# Mutating a minibinder against a YokE-like PH domain

The surface this binder covers is a patchwork of helices, strands and loops, with exposed hydrophobic side chains set among lysines and arginines. It belongs to a YokE-like PH domain-containing protein from Peptostreptococcus sp. MV1. Every structure and binding outcome here comes from computation, with no experimental measurement behind it.

Target sequence: MYDQKTLRNLLSSMGVIATPFGVLMNILDVLDSNEIIEFAHRCKIDKKKWLLACTDRRVLLLNEKLFNAKVKSIEFSKISSVETEGLRKIFKGGIKIQYSGGSFECEMSGVYAAKMRDCILGHLRTNDSTINVVVDTTQNTQNTQIGNDPYGEIKKLKELLDLGLVTMEEFDSKKKQLLDL

Starting binder, 70 residues: SKMAEAVMGSLDYFLNELRENHPEKLALPAERLLVMHISFYMFNKPDSEPDPTEAQQEEFEKMRLKRIRQ

The predicted pose of the binder on its target:
Amino acid sequence: MYDQKTLRNLLSSMGVIATPFGVLMNILDVLDSNEIIEFAHRCKIDKKKWLLACTDRRVLLLNEKLFNAKVKSIEFSKISSVETEGLRKIFKGGIKIQYSGGSFECEMSGVYAAKMRDCILGHLRTNDSTINVVVDTTQNTQNTQIGNDPYGEIKKLKELLDLGLVTMEEFDSKKKQLLDL
Amino acid sequence: SKMAEAVMGSLDYFLNELRENHPEKLALPAERLLVMHISFYMFNKPDSEPDPTEAQQEEFEKMRLKRIRQ
């Protein structure tokens, strides 16, 4: 069972910062006691703000209203297709989910849409071998380059330093780690 | 460009949120922090502010890829 602090930290690890307290409480009210969030991210549907979550049991769609929050709960067995758009795009992208009760299309960064798709598809393969998946193979790159470009990672870190995202101390520490010093 | 200026204008707010509430996230790789920042910007952008055009997005993506390759 999550509490408010643990849930806030989990969401921030998935790139969702500054979640309002009321939204956290709505999520806690919806989750079963042993339910695990595997990935979640904010999105927009028709310019309205939602949180889309993939748990170990289902897909949840919760709007970010303070009052009269709406929740959709979709079991994996009810999902017929998961489609993504704009893979590799940071500003635009989306994920469309079709299920027995309808469909919805969420606008979110293509980077996060790809992660959400992978999470959901991981649960569908045990239930439906006929699901069509649109995959951009170039989208599987993580934010961390694996082992073959440490100087490129240092350049990215320098960009963050120049933008004020990290302190000089944090920069020097990570630089030494990347260069094995 | 106007899109780059709007994204950079939201950066101070994003950095303050990280420093105050999630300081451990400042150690994440630059590319992840950039995606987080842009996703935060796009989610919180007021409806009165136009979305970046596909040309503006492509220009930013080319600039990002060019910097990564250096």

At the start, the binder's first helix lies against target I17 and A18. Its third helix runs past target G15, I90, F91 and Y112 to the strand carrying K44, and its fourth also meets target I90 and F91. Further contacts reach the target between K156 and L165. Each step mutates the best design so far and is compared with it. Residues belong to the binder unless marked as the target's.

## Step 1: M36A/E54P

M36 in helix 3 rests on target G15, while E54 in helix 4 only grazes target K89. In the M36A/E54P variant, the predicted interaction is weakened, so the starting design stays. No reliable pose emerges. Lost methionine packing or a proline-strained helix could each be responsible.

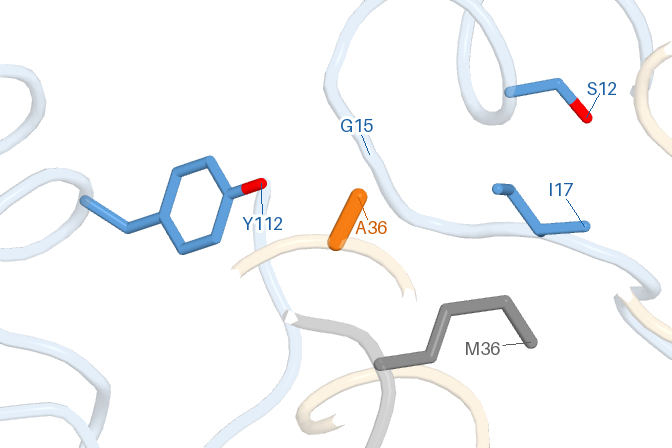
M36A near target S12, G15, I17 and Y112, with the old side chain gray, the new one orange and target residues blue. These views use one predicted model apiece and draw its polar contacts as dashes; the text goes by what most predictions agree on, which may be fewer bonds.

## Step 2: F40L

F40 in helix 3 lies against target I17. Following F40L, the binder is expected to bind less tightly, and F40 stays. The variant cannot be placed with confidence, but leucine may be too small to replace the ring.

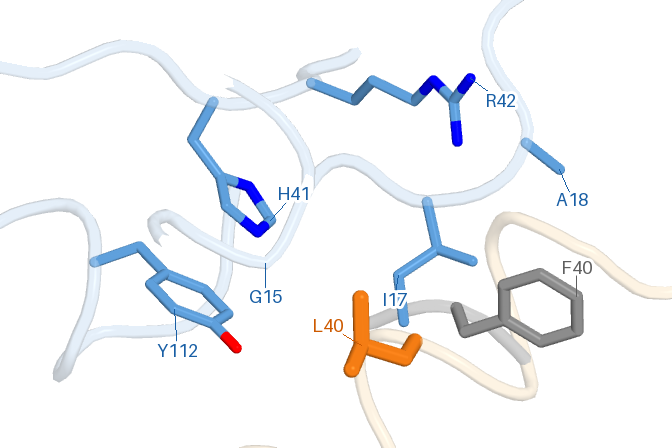
F40L among target G15, I17, A18, H41, R42 and Y112.

## Step 3: N21E

N21 in helix 1 has no lasting contact with the target. Checked in silico, N21E looks like an upgrade and is carried forward. The pose shifts, and E21 packs against target R8 and I17, forms a salt bridge with that arginine and hydrogen-bonds to the backbone of target A18. These gains plausibly outweigh the packing lost between Q57 and target K92 and between R64 and target I90.

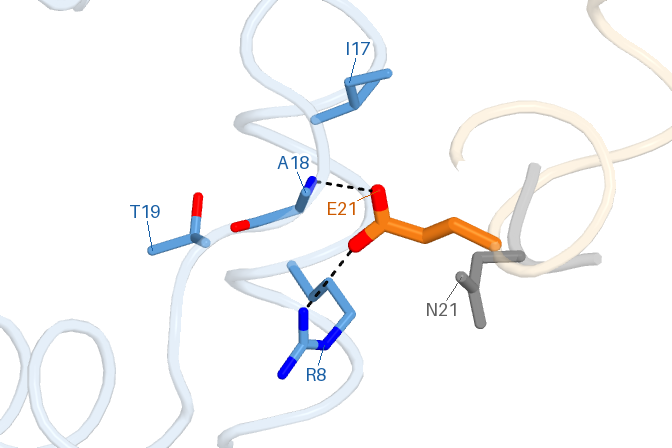
N21E beside target R8, I17, A18 and T19.

## Step 4: Q57M

Q57 in helix 4 leans on target F91. Upon Q57M, the complex is predicted to form far less readily, and the mutation is dropped. Methionine usually suits an aromatic neighbor, and without a dependable pose the loss remains unexplained.

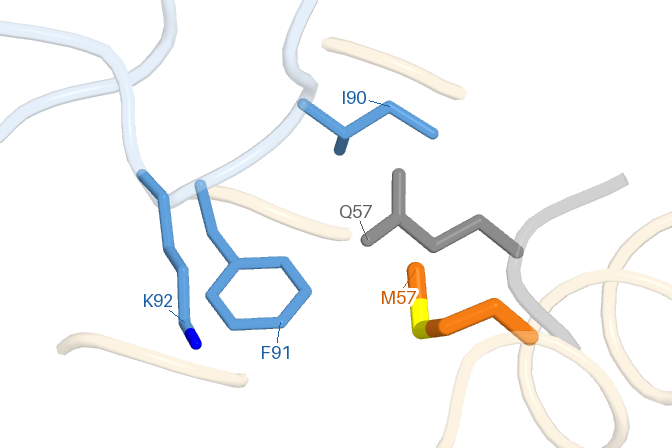
Q57M beside target I90, F91 and K92.

## Step 5: E17W

E17 in helix 1 touches target A18. In the E17W variant, the modelled interaction is greatly weakened, so E17 stays. No convincing pose is found. The bulky indole may not fit against this target loop, or the lost charge may matter.

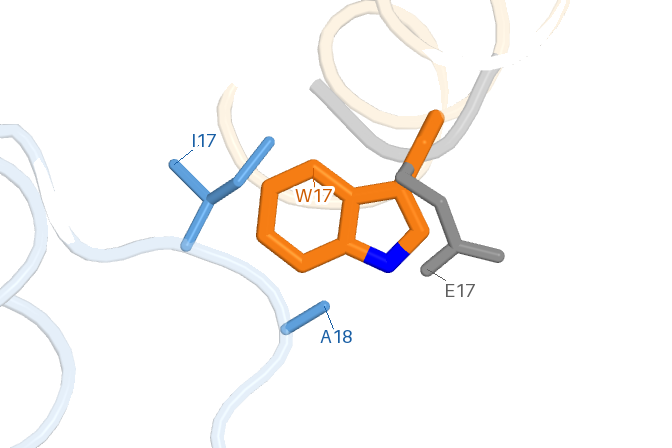
E17W laid onto the earlier pose, near target I17 and A18.

## Step 6: D47P

D47, in the loop after helix 3, contacts target K47. Following D47P, the binder is predicted to bind far less tightly, and D47 stays. The bound arrangement is uncertain. Proline removes a negative charge near a lysine and restricts the backbone, either of which could hurt.

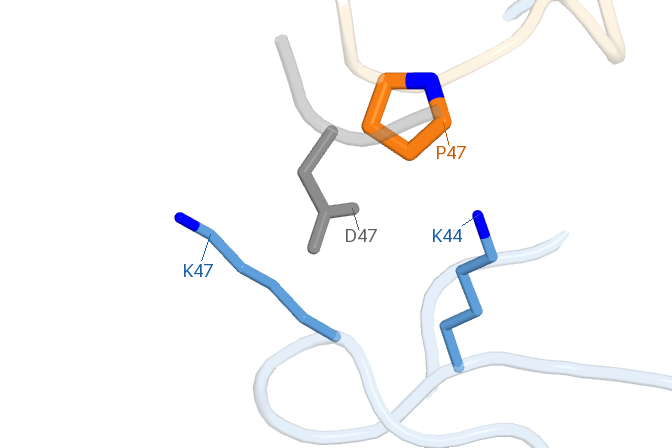
D47P laid onto the earlier pose, near target K44 and K47.

## Step 7: F40W

F40, which meets target I17, now receives a larger ring. On computed evidence, F40W looks like a downgrade and is set aside. W40 still touches target I17, so the contacts offer no explanation. With leucine also losing, phenylalanine may simply have the best shape of the three.

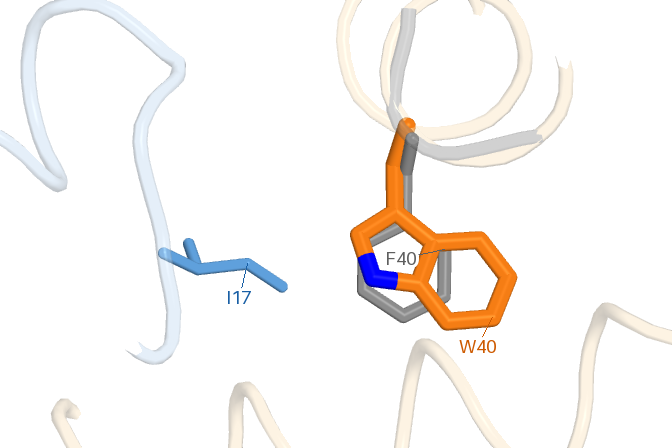
F40W beside target I17, with the old binder laid onto the new pose.

## Step 8: K25Y/F43A/P52V

K25 in helix 2 touches target S12, and loop residue P52 touches target F91. F43, ending helix 3, nestles among target R42, C43, K44, K49 and E64, with a backbone hydrogen bond to target K44. Upon K25Y/F43A/P52V, the modelled complex forms far less readily, and none of the three is kept. There is no trustworthy pose. Removing the well-connected F43 ring is the natural suspect, although its effect is not isolated.

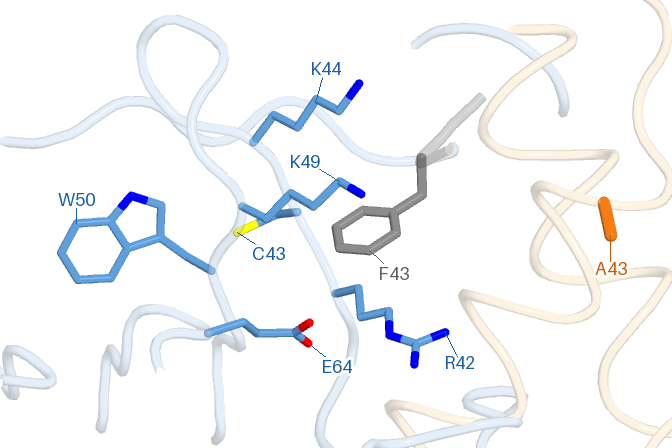
F43A laid onto the earlier pose, among target R42, C43, K44, K49, W50 and E64.

## Step 9: M36S/S39E/E54P

In helix 3, M36 covers target G15 and S39 meets target Y112, while E54 now forms a salt bridge with target K89. In the M36S/S39E/E54P variant, the computed interaction is much weaker, so the N21E design stands. The pose is unresolved. As in step 1, a shorter residue 36 accompanies a helical proline, and glutamate might additionally crowd target Y112.

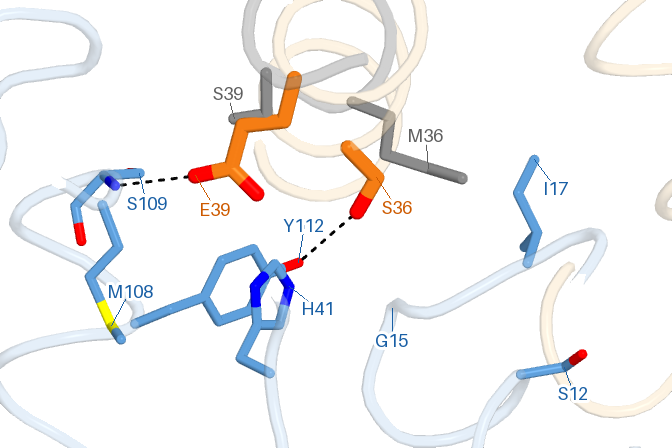
S39E and M36S near target residues including G15, I17, H41 and Y112.

## Step 10: K25L/E61I/K66E

K25 lies against target S12. In helix 4, E61 touches target I90 and K66 has no regular partner. Following K25L/E61I/K66E, the binder is expected to bind more tightly, and all three are carried forward.

L25 spans target S12 and S13, I61 meets target F91, and E66 remains free. M36 gains contact with target I17, while E21 loses its packing and its hydrogen bond. Nonpolar side chains at 25 and 61 probably cost less to bury than charged ones, but the credit belongs to the set.

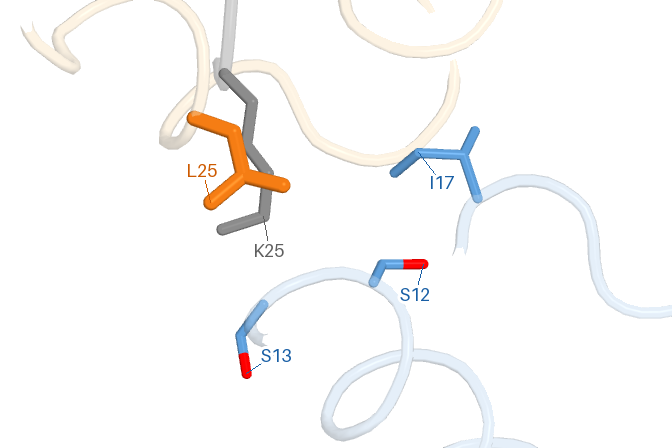
K25L beside target S12, S13 and I17.

## Step 11: D47Q

D47 still rests against target K47. Checked in silico, D47Q looks like a wash and is not adopted. Q47 keeps that contact and hydrogen-bonds to the same lysine's backbone, while K45 loses its backbone hydrogen bond to target K44. The gain and loss may cancel, and a charge at 47 appears dispensable here.

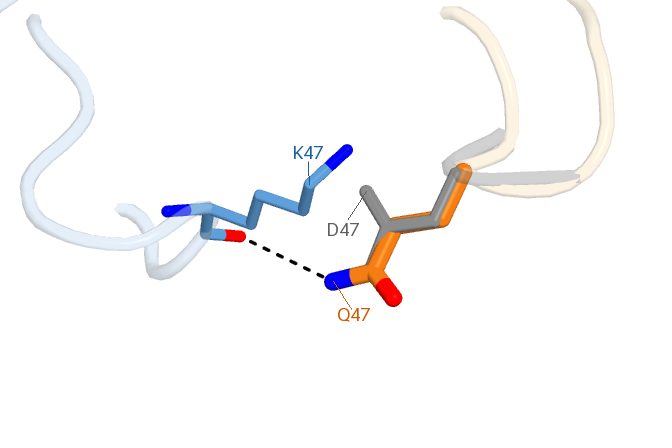
D47Q beside target K47, with the old binder laid onto the new pose.

## Step 12: D47P

Proline again replaces D47 next to target K47, this time with K25L/E61I/K66E present. Upon D47P, the complex is predicted to form less readily, and aspartate stays. P47 keeps the lysine contact, but P52 and F60 both leave target F91. Since neutral glutamine is tolerated, backbone restriction is a likelier cause than lost charge.

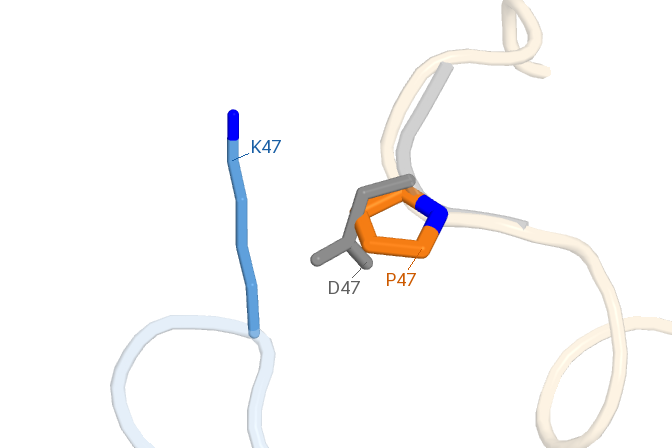
D47P beside target K47, with the old binder laid onto the new pose.

## Step 13: N16D/E20K

N16 and E20 sit a turn apart in helix 1, neither in steady contact with the target. In the N16D/E20K variant, the predicted interaction is strengthened, making this the best design so far. Neither new residue engages the target, and F60 loses target F91, so the contacts do not explain the gain. An aspartate and lysine at this spacing might stabilize the helix.

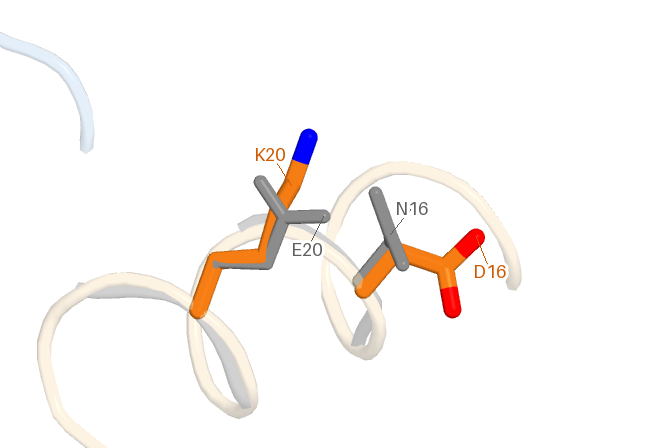
N16D and E20K, with the old binder laid onto the new pose and no target residue close enough to draw.

## Step 14: E21N/L25K/I61E

These mutations restore three starting residues. By now E21 has no steady partner, L25 touches target S12, and I61 touches target F91 and L163. Following E21N/L25K/I61E, the binder is expected to bind far less tightly, and the reversal is discarded.

The pose shifts. K25 reaches target S12 and S13, but N21 and E61 hold no lasting contacts. Losing the isoleucine's hydrophobic packing is a plausible cause, though the three changes cannot be separated.

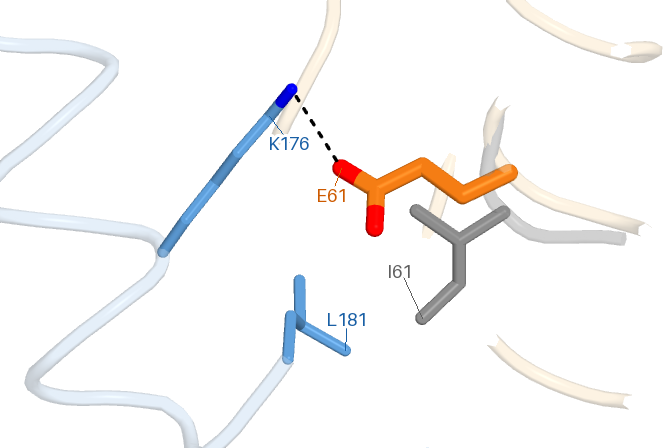
I61E near target K176 and L181, with the old binder laid onto the new pose.

## Step 15: L18W

L18 in helix 1 sits against target I17. By computation, L18W looks like a major downgrade, so leucine stays. W18 retains the contact, F40 replaces M36 on target I17, and F60 regains target F91. H22, however, loses its hydrogen bond to target S12, suggesting that the large ring disturbs its neighbors.

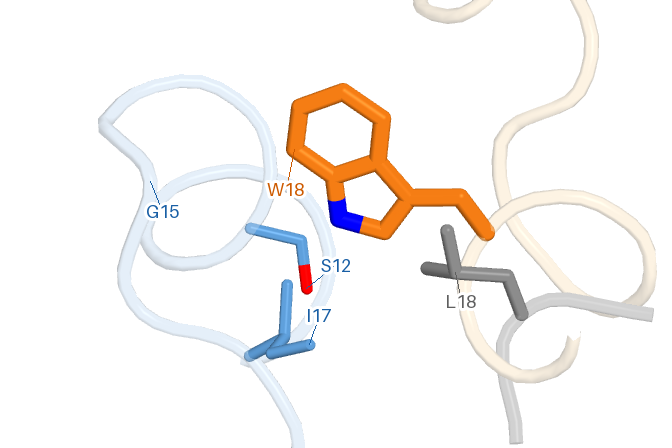
L18W beside target S12, G15 and I17.

## Step 16: F14Y

F14 in helix 1 also presses on target I17. Upon F14Y, the modelled complex forms less readily, and F14 stays. Y14 keeps target I17, M36 loses it, and E21 picks up target R8, S12 and I17. The contacts give no clear reason, though the added hydroxyl may be costly to bury.

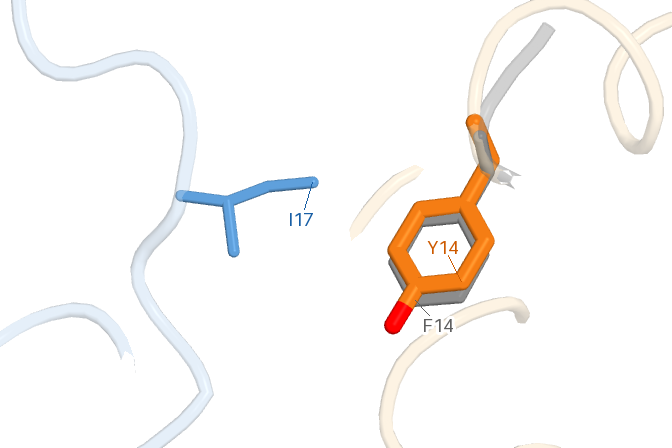
F14Y beside target I17, with the old binder laid onto the new pose.

## Step 17: R64I

R64 in helix 4 only brushes target F91. In the R64I variant, the computed interaction is strengthened, and the mutation is kept. I64 makes no steady contact itself. Elsewhere, D47 forms a salt bridge with target K44, F60 returns to target F91, and F40 replaces L18 and M36 on target I17. The benefit seems indirect, perhaps from removing a positive charge near a lysine-rich surface.

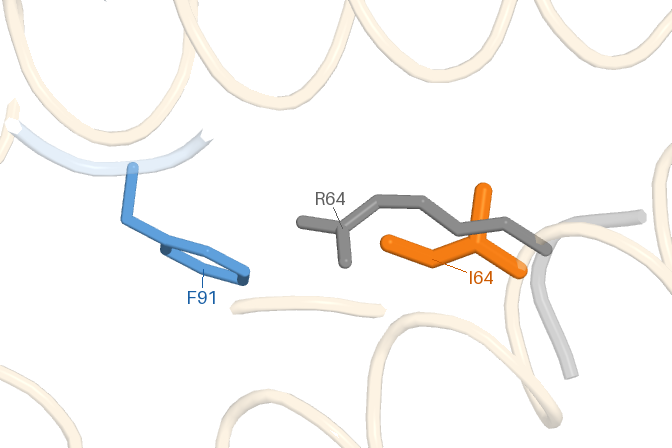
R64I near target F91.

## Step 18: E17V/M36F/F43N

E17 touches target I17 and A18, M36 covers target G15, and F43 lies among target R42, C43, K49 and E64. Following E17V/M36F/F43N, the binder is predicted to bind less tightly, and the set is dropped.

V17 keeps only target I17, while F36 spreads over target S13, M14, G15 and Y112. N43 preserves the backbone hydrogen bond to target K44 but packs only against target R42, and N44 gains a hydrogen bond to target K49. Losing the ring at 43 may outweigh the gains, though again it is not changed alone.

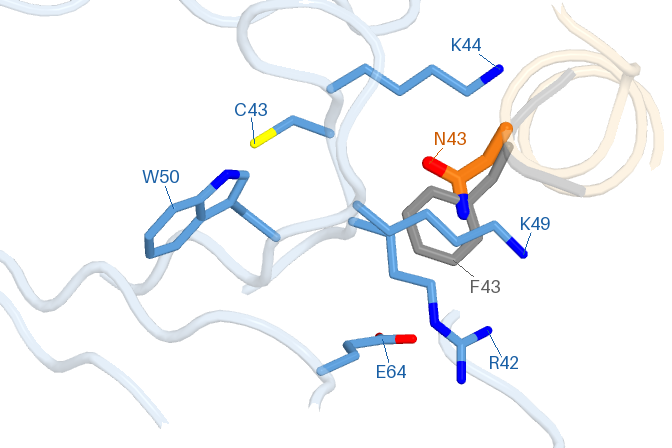
F43N among target R42, C43, K44, K49, W50 and E64.

## The design with N16D/E20K/N21E/K25L/E61I/R64I/K66E

The best design overall comes from step 17. It is predicted to bind far better than the start, with a confidently modelled interface.

Final sequence: SKMAEAVMGSLDYFLDELRKEHPELLALPAERLLVMHISFYMFNKPDSEPDPTEAQQEEFIKMILERIRQ

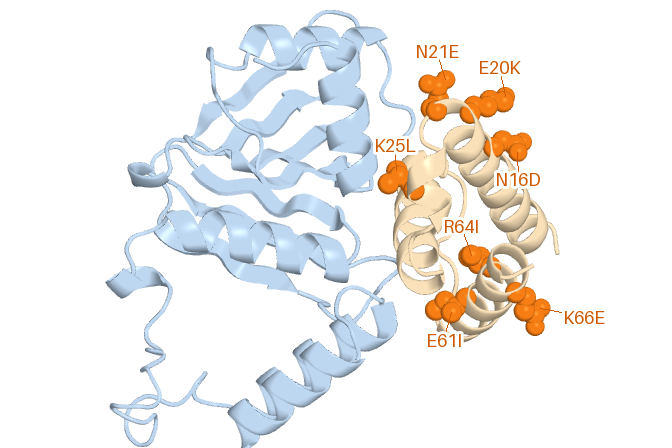
The final complex, with the target pale blue, the binder pale orange and side chains that differ from the start as orange spheres.

## What this target wants from a binder

The predictions favor hydrophobic cover for two target loops. F14, E17 and F40 surround target I17, while I38, M42, P52, Q57, F60 and I61 gather around target F91. Between them, V35 and S39 meet target Y112, and M36 covers target G15. Fit seems to matter more than bulk: single mutations favor phenylalanine at 14 and 40, glutamate at 17, leucine at 18 and glutamine at 57 over the alternatives tried.

Along the target's strands, the favored design keeps an aromatic ring at 43, with backbone hydrogen bonds from M42, F43 and K45 to target K44. H22 hydrogen-bonds to target S12. The acids D47 and D51 pair with target K44 and K92 respectively, although glutamine at 47 is tolerated in an earlier design.

The predictions also favor glutamate at 21 and isoleucine at 64, plus K25L/E61I/K66E and N16D/E20K as sets, so positions with no steady contact deserve attention too. They argue against tryptophan around target I17 and proline at 47. Less certainly, because the evidence comes from combined mutations, they also argue against proline at 54 and smaller side chains at 36 or 43.